# Minibinder mutations against YigI

The target is the bacterial medium/long-chain acyl-CoA thioesterase YigI.

Target sequence: MKLSLPFLEHIGAELVSLSPEEAVLMIDVRDYHLQHLGYVHGGVISSLADNTGWYAVVANLPEDRTSVTIEIKVNYLKPAERGELVAKGKVLKMGKRVAFAVVEVWQGSELVAYATGTYAVLEFRSS

Starting minibinder: SPEDEEMIARLVMISRQQILLHPEPPEEATFDIPYQTKAGERRILHVVGRKLPSGDYEMESSN

Folding the sequences together gives this model.
Amino acid sequence: MKLSLPFLEHIGAELVSLSPEEAVLMIDVRDYHLQHLGYVHGGVISSLADNTGWYAVVANLPEDRTSVTIEIKVNYLKPAERGELVAKGKVLKMGKRVAFAVVEVWQGSELVAYATGTYAVLEFRSS
Amino acid sequence: SPEDEEMIARLVMISRQQILLHPEPPEEATFDIPYQTKAGERRILHVVGRKLPSGDYEMESSN
Repeated sequence: MKLSLPFLEHIGAELVSLSPEEAVLMIDVRDYHLQHLGYVHGGVISSLADNTGWYAVVANLPEDRTSVTIEIKVNYLKPAERGELVAKGKVLKMGKRVAFAVVEVWQGSELVAYATGTYAVLEFRSS
Repeated sequence: SPEDEEMIARLVMISRQQILLHPEPPEEATFDIPYQTKAGERRILHVVGRKLPSGDYEMESSN
């Protein structure tokens, strides 16, 4: 059975780096990422930010834990265009039950979005 | 590189979790995970999980 990691293939994202200090994802923007005016759809940016925050959180968790998103807030600062989007996520606070992350979304030298995320920390049990 | 190996190990662990969370965990599962090496090279990590008698999964990867 072919499976996918959370929303990597579905949004055309790839992992650039993954460590406890930072998660970095990127999207090479395609036509299907664009809205009617030719800018990147806000939903694409929010999905990228949410996923990047999630990877940042799970990179700080042991294998008997997992995470789900409670809340993501995205401020869209500038329109994004064709080219590469790079999202950089860091954990600000790692609690036992809740983690907080921030995500910056860049296009070249331009900060196009800024996000804050709240993530639940859950026990992972196979049985 | 050690950073690439650390990222790959984390991705394999996440893949194992996704298999175990599946409503009907299969005998075999595969993942194709696009990533970049530290040197900036774009690759796909191929991950395979095969069910063990215990119900856990034996994981292996290649790139």

All structures and binding effects here are predicted by computation, not measured in experiments.

## 1. Ile33Ala and Tyr35Phe

The starting binder is the first reference, the best design so far. On its first strand, Ile33 touches target Leu5 and Tyr35 touches target Leu15. With Ile33Ala and Tyr35Phe, predicted binding is about the same, and the reference stays. Ala33 only grazes target Leu5 and Leu8, while Phe35 still meets Leu15. Neither the isoleucine's bulk nor the tyrosine's hydroxyl seems essential.

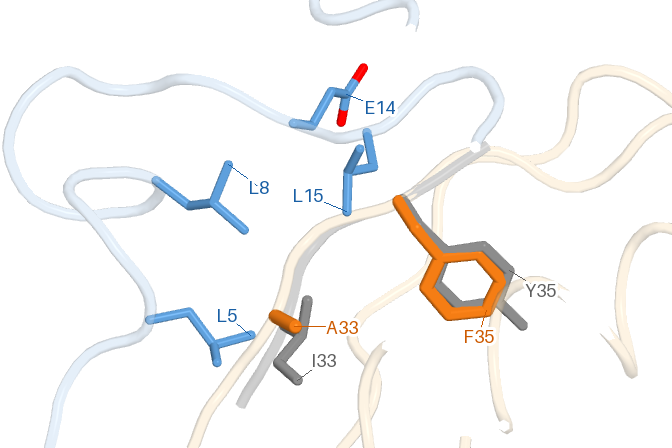
Ile33Ala and Tyr35Phe near target Leu5, Leu8 and Leu15, with old side chains gray, new ones orange and target residues blue. Here and below, any dashes link polar atoms that lie close in one sampled model; only those that persist from model to model count as bonds in the text.

## 2. Phe31Glu

Phe31Glu puts a charge on the same strand, replacing a ring that lies against target Leu3, Ser4 and Leu5. The design is level with the reference by the score and is not kept. Glu31 reaches only Leu5, but binder Gln18, Leu21 and His22 find new contacts, which may compensate.

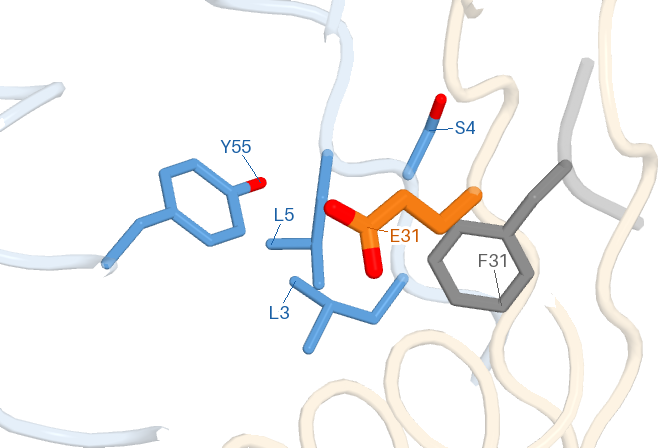
Phe31Glu beside target Leu3, Ser4 and Leu5.

## 3. Arg10Gln and Ala29Ser

Arg10, on the binder's first helix, touches target Leu18 and Ala59 and hydrogen-bonds to the Ala59 backbone. Ala29, on the first strand, touches target Leu3. Combining Arg10Gln with Ala29Ser is predicted to weaken binding, so both are dropped. The packing partners remain, but the hydrogen bond goes. That loss, with nothing more hydrophobic in return, could matter, as could a polar serine against leucine.

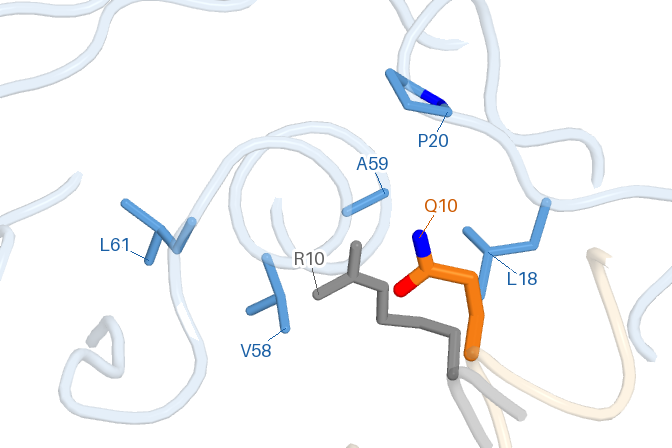
Arg10Gln near target Leu18, Val58 and Ala59.

## 4. Ile33Phe and Tyr35His

Ile33Phe and Tyr35His again replace the strand residues facing target Leu5 and Leu15, respectively. Predicted binding hardly changes, and the reference stands. Phe33 trades Leu5 for Leu15, which His35 also touches. These positions appear to accept varied side chains.

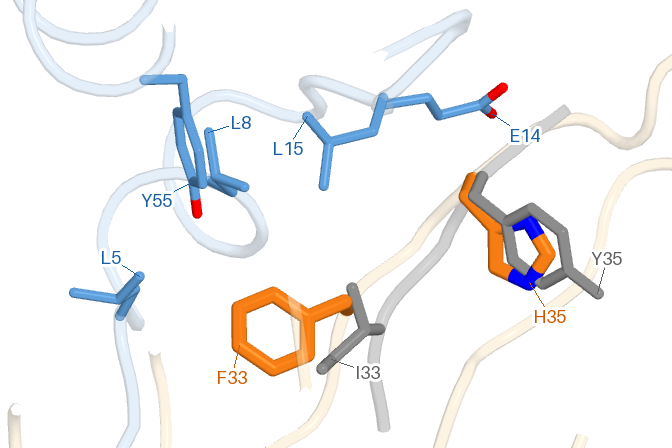
Ile33Phe and Tyr35His near target Leu5 and Leu15.

## 5. Thr30Phe

Thr30Phe alters a strand residue whose backbone hydrogen-bonds to that of target Met1 and Leu3. The design is expected to bind about as well as the reference and is not adopted. Phe30 keeps the same bonds, probably because backbone pairing asks little of this side chain.

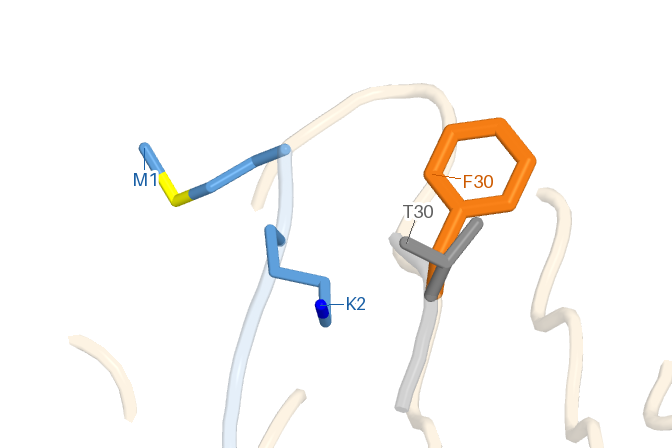
Thr30Phe beside target Met1 and Lys2.

## 6. Ile14Gln and Arg16Leu

On the binder's helix, Ile14 nestles against target Leu5, Trp54, Tyr55 and Val58, while Arg16 just brushes target Phe124. The design carrying Ile14Gln and Arg16Leu is far inferior by the score and is discarded. It cannot be placed on the target with confidence, so its contacts are unknown. A polar amide in that hydrophobic patch is the likelier cause, although neither mutation is tried alone.

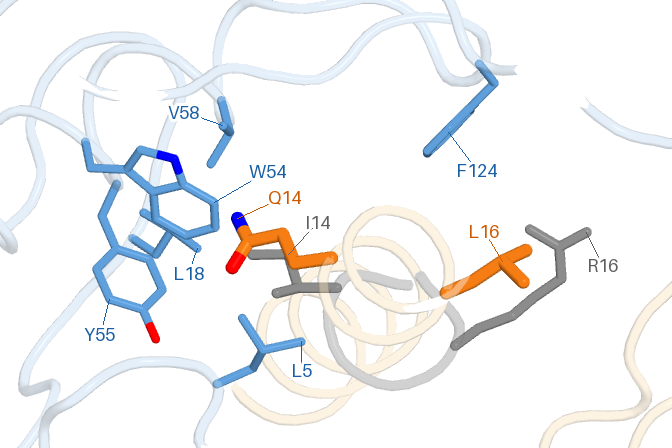
Ile14Gln and Arg16Leu with target Leu5, Trp54, Tyr55, Val58 and Phe124.

## 7. Arg10Ile

Arg10Ile places a branched hydrocarbon where arginine touches target Leu18 and Ala59 and hydrogen-bonds to the latter's backbone. This is predicted to strengthen binding, and the design becomes the reference. Ile10 keeps both packing partners without the hydrogen bond. Isoleucine probably suits this nonpolar surface well enough to outweigh the loss, which glutamine may not have done. Elsewhere, binder Gln36 gains a hydrogen bond to target Glu14, and binder Arg42 a salt bridge to target Glu84, though each has appeared before without benefit.

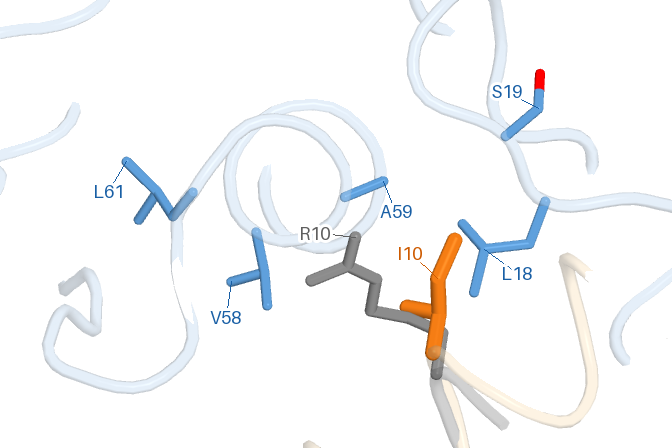
Arg10Ile near target Leu18, Val58 and Ala59.

## 8. Met7Phe

Met7Phe swaps a flexible helix residue, resting on Ser17 and Leu18 of a target strand, for a rigid ring. Predicted binding is much weaker, and methionine stays. Phe7 touches the same residues, but binder Leu11 loses target Leu15, and binder Ile14 loses target Trp54. The ring may be shifting the helix away from its hydrophobic seat.

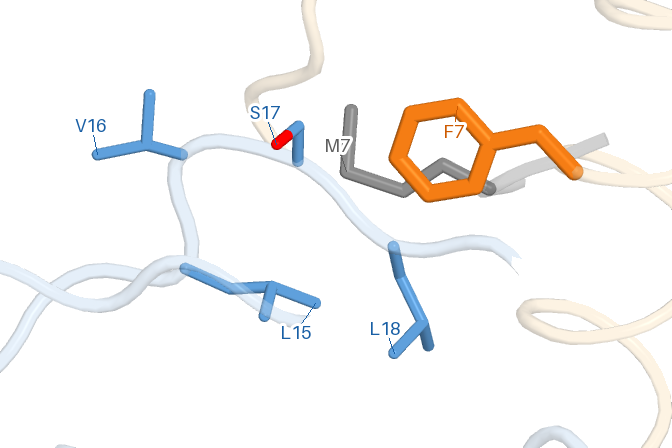
Met7Phe against target Ser17 and Leu18.

## 9. Ile10Ala and Leu11Tyr

Ile10Ala trims the helix residue touching target Leu18 and Ala59, while Leu11Tyr enlarges its neighbor, which touches target Leu15 and Leu18. The result is expected to be a weaker binder and is set aside. Ala10 no longer reaches Ala59. Tyr11 meets target Leu5 and Leu15 and hydrogen-bonds to the Leu15 backbone, but binder Met7 loses target Ser17 and Leu18. Either mutation could be loosening this end of the helix.

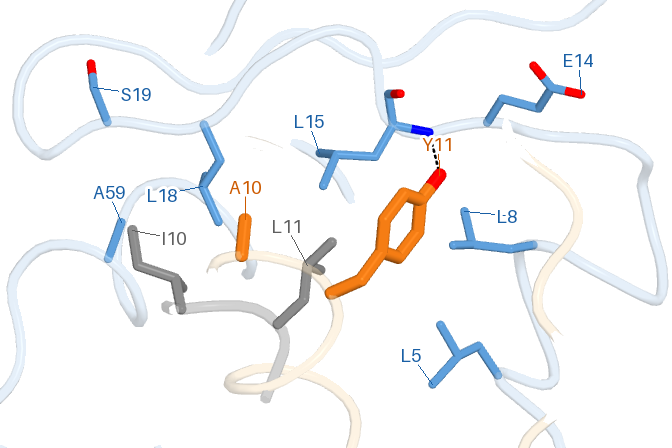
Ile10Ala and Leu11Tyr among target Leu5, Leu15, Leu18 and Ala59.

## 10. Ala29Val

Ala29Val adds bulk to the strand residue touching target Leu3. The score is essentially unchanged, so the reference keeps alanine. Val29 also touches Leu3 and finds no new partner, suggesting that the extra methyl groups have little to cover.

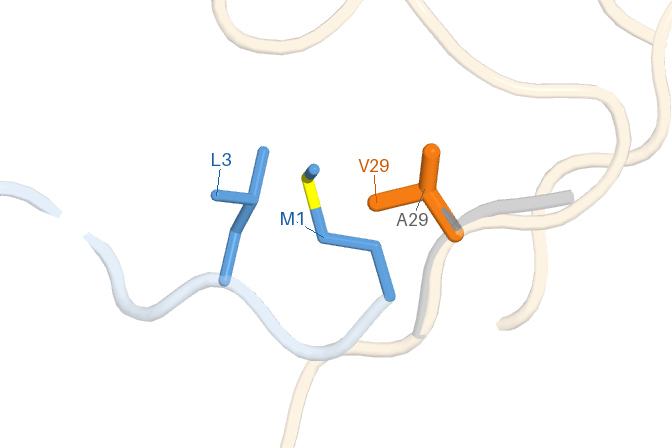
Ala29Val beside target Met1 and Leu3.

## 11. Met13Arg and Glu60Thr

Met13 on the helix leans against Glu63 in a target loop, whereas Glu60 on the binder's third strand has no lasting target contact. With Met13Arg and Glu60Thr, predicted binding is stronger, and both join Arg10Ile in the new reference. Arg13 retains the Glu63 contact and hydrogen-bonds to the backbone of target Val58 and Leu61. Its guanidinium plausibly satisfies exposed carbonyls where a target helix gives way to the loop. Thr60 remains off the interface, but its contribution is not separated from the arginine's.

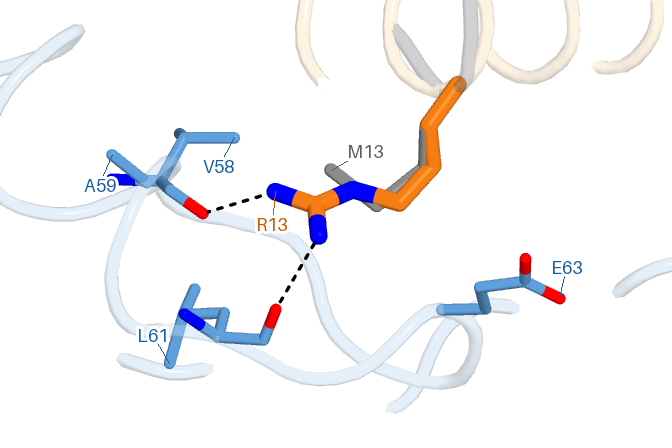
Met13Arg with target Val58, Leu61 and Glu63.

## 12. Met7Tyr and Leu20Pro

Met7Tyr and Leu20Pro both alter the helix, where Met7 touches target Ser17 and Leu18, and Leu20 touches target Phe124. The pair is predicted to weaken binding greatly and is rejected. Both new residues keep those partners, but binder Leu11 loses target Leu15 and Leu18. This echoes Met7Phe and suggests crowding by the ring, although proline could also distort the helix.

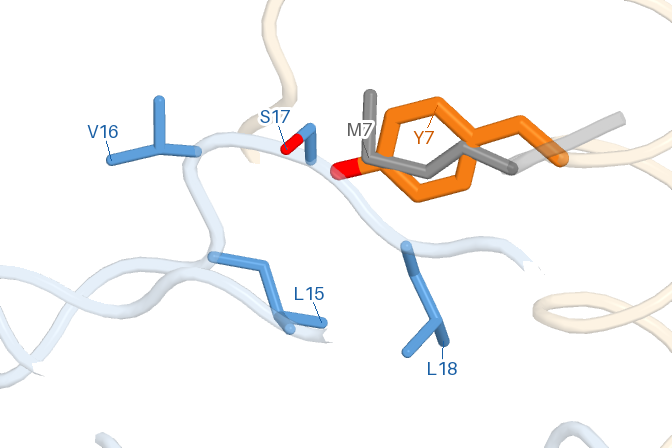
Met7Tyr against target Ser17 and Leu18.

## 13. Ala29Gln and Phe31Met

Ala29Gln and Phe31Met change the strand where Ala29 touches target Leu3 and Phe31 covers target Leu3, Ser4 and Leu5. This design is inferior by the score, leaving the reference in place. Gln29 has no stable contact, Met31 only skims Leu5, and binder His22 and Pro26 lose target Met1. Since Phe31Glu was tolerated, the cost may come from Gln29, or from both positions releasing Leu3 together.

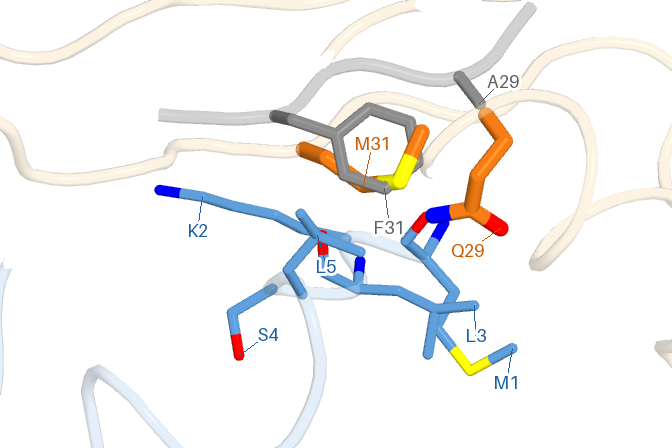
Ala29Gln and Phe31Met along target Met1, Leu3 and Leu5.

## 14. Leu20Glu and Gln36Tyr

Leu20 on the helix touches target Phe124. Gln36 on the first strand hydrogen-bonds to target Glu14, pairs its backbone with Leu15 and touches Val16. Introducing Leu20Glu and Gln36Tyr leaves predicted binding similar, and neither is carried forward. Glu20 still meets Phe124, and Tyr36 gives up only the Glu14 bond, which therefore seems dispensable.

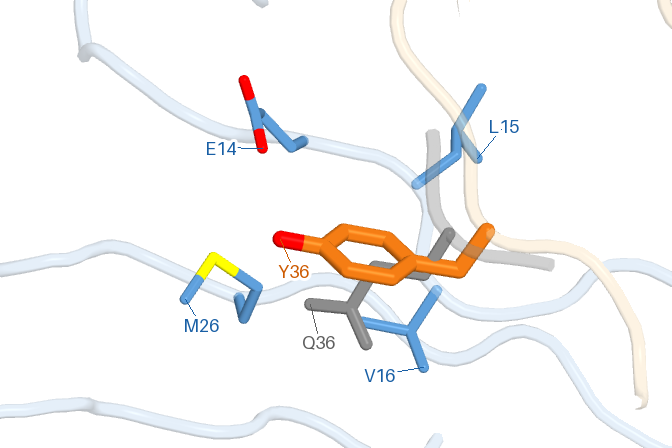
Gln36Tyr near target Glu14, Leu15 and Val16.

## 15. Glu6Arg

Glu6Arg reverses the charge of a helix residue that touches target Ser19. The design is expected to be a weaker binder, so glutamate remains. Arg6 touches target Pro20 instead. Although target Glu21 is nearby, no salt bridge forms, and the contacts offer no clear reason for the decline.

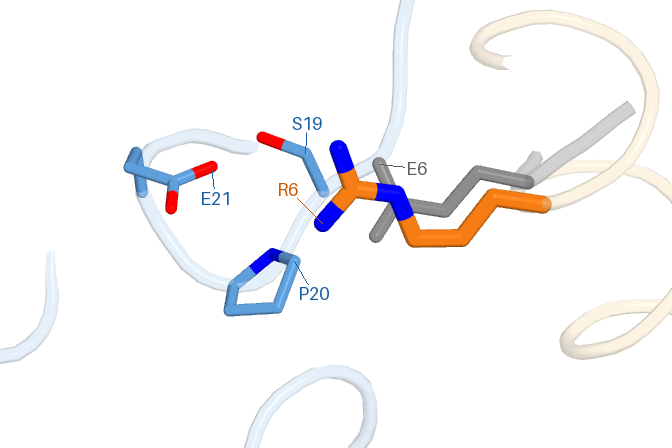
Glu6Arg near target Ser19, Pro20 and Glu21.

## 16. Gln36Leu and Arg42Lys

Gln36Leu replaces the strand residue that contacts target Glu14, Leu15 and Val16. Arg42Lys, on the second strand, replaces an arginine forming salt bridges with target Glu14, Asp28 and Glu84. Predicted binding is weaker, and the reference holds. Leu36 loses the Glu14 hydrogen bond, and Lys42 bridges only to Glu14. Because Tyr36 lost that bond without evident harm, lysine is the likelier cause: its compact amine may not span the acidic cluster as a guanidinium can.

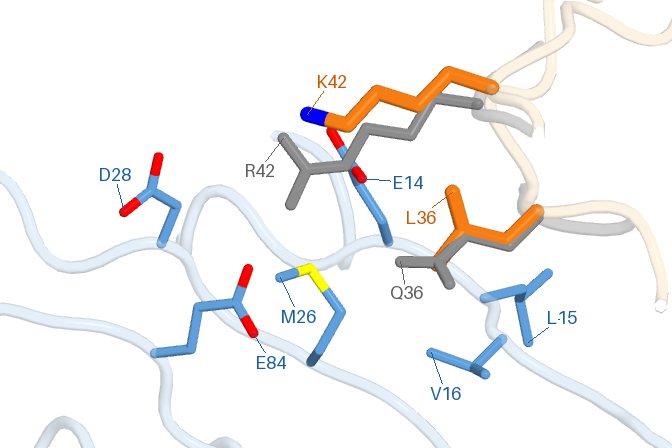
Gln36Leu and Arg42Lys with target Glu14, Val16, Asp28 and Glu84.

## 17. Arg13Phe

Arg13Phe replaces the helix residue that touches target Glu63 and hydrogen-bonds to the backbone of target Val58 and Leu61. By the score the design is far inferior, and arginine is retained. Phe13 keeps only the Glu63 contact. Methionine also lacked those bonds, so a rigid ring beside this polar loop may carry a further cost.

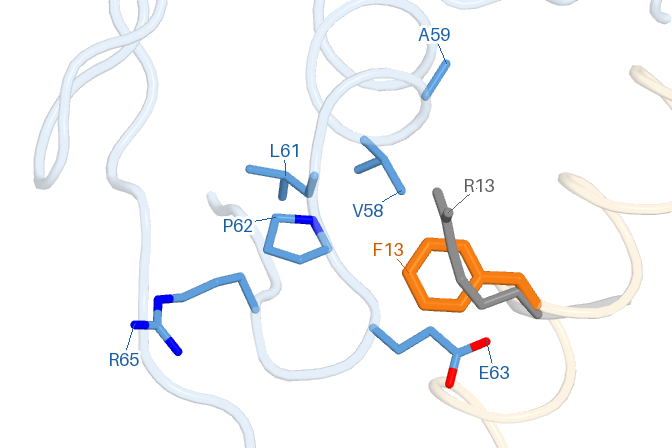
Arg13Phe with target Val58, Leu61 and Glu63.

## 18. Leu11Asn and Thr30Ile

Leu11 on the helix rests against target Leu15 and Leu18, and Thr30 on the strand pairs with the backbone of target Met1 and Leu3. Leu11Asn with Thr30Ile is predicted to weaken binding, and neither is kept. Asn11 hydrogen-bonds to target Tyr55 but loses both leucines, while Ile30 preserves the pairing. As position 30 tolerated phenylalanine, the lost hydrophobic packing at position 11 is the more probable explanation.

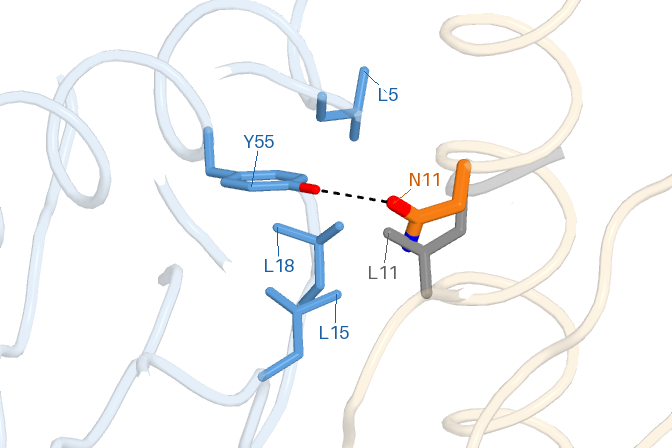
Leu11Asn among target Leu15, Leu18 and Tyr55.

## The best design

Design 11 is the best overall, carrying Arg10Ile, Met13Arg and Glu60Thr. Its predicted binding is much stronger than the starting binder's, and its interface is modelled with confidence.

Final sequence: SPEDEEMIAILVRISRQQILLHPEPPEEATFDIPYQTKAGERRILHVVGRKLPSGDYEMTSSN

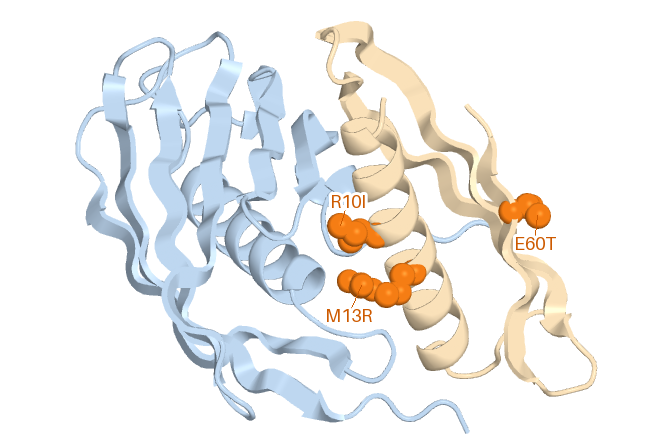
The final complex, with the target pale blue, the binder pale orange and side chains that differ from the start as orange spheres.

## What YigI wants from a binder

The predictions favor a helix with nonpolar, nonaromatic side chains at positions 7, 10, 11 and 14. Binder Met7, Ile10 and Leu11 gather around target Leu18, while Ile14 meets target Trp54, Tyr55 and Val58. Beside this patch, they favor Arg13 for hydrogen bonds to the backbone of target Val58 and Leu61. Binder Gln17, never varied, similarly bonds to the backbone of target Glu63 and Arg65.

The binder's first strand pairs with the target backbone at Met1, Leu3 and Leu15. Its side chains at 30, 31, 33 and 35 tolerate substitution, while position 29 appears to suit a small nonpolar residue. On the second strand, arginine seems preferable to lysine at 42, facing target Glu14, Asp28 and Glu84.

The predictions argue most clearly against aromatic rings at binder positions 7 and 13, and also against arginine at 6. Evidence from paired mutations further cautions against polar residues at 11 and 14, and against shrinking Ile10 to alanine.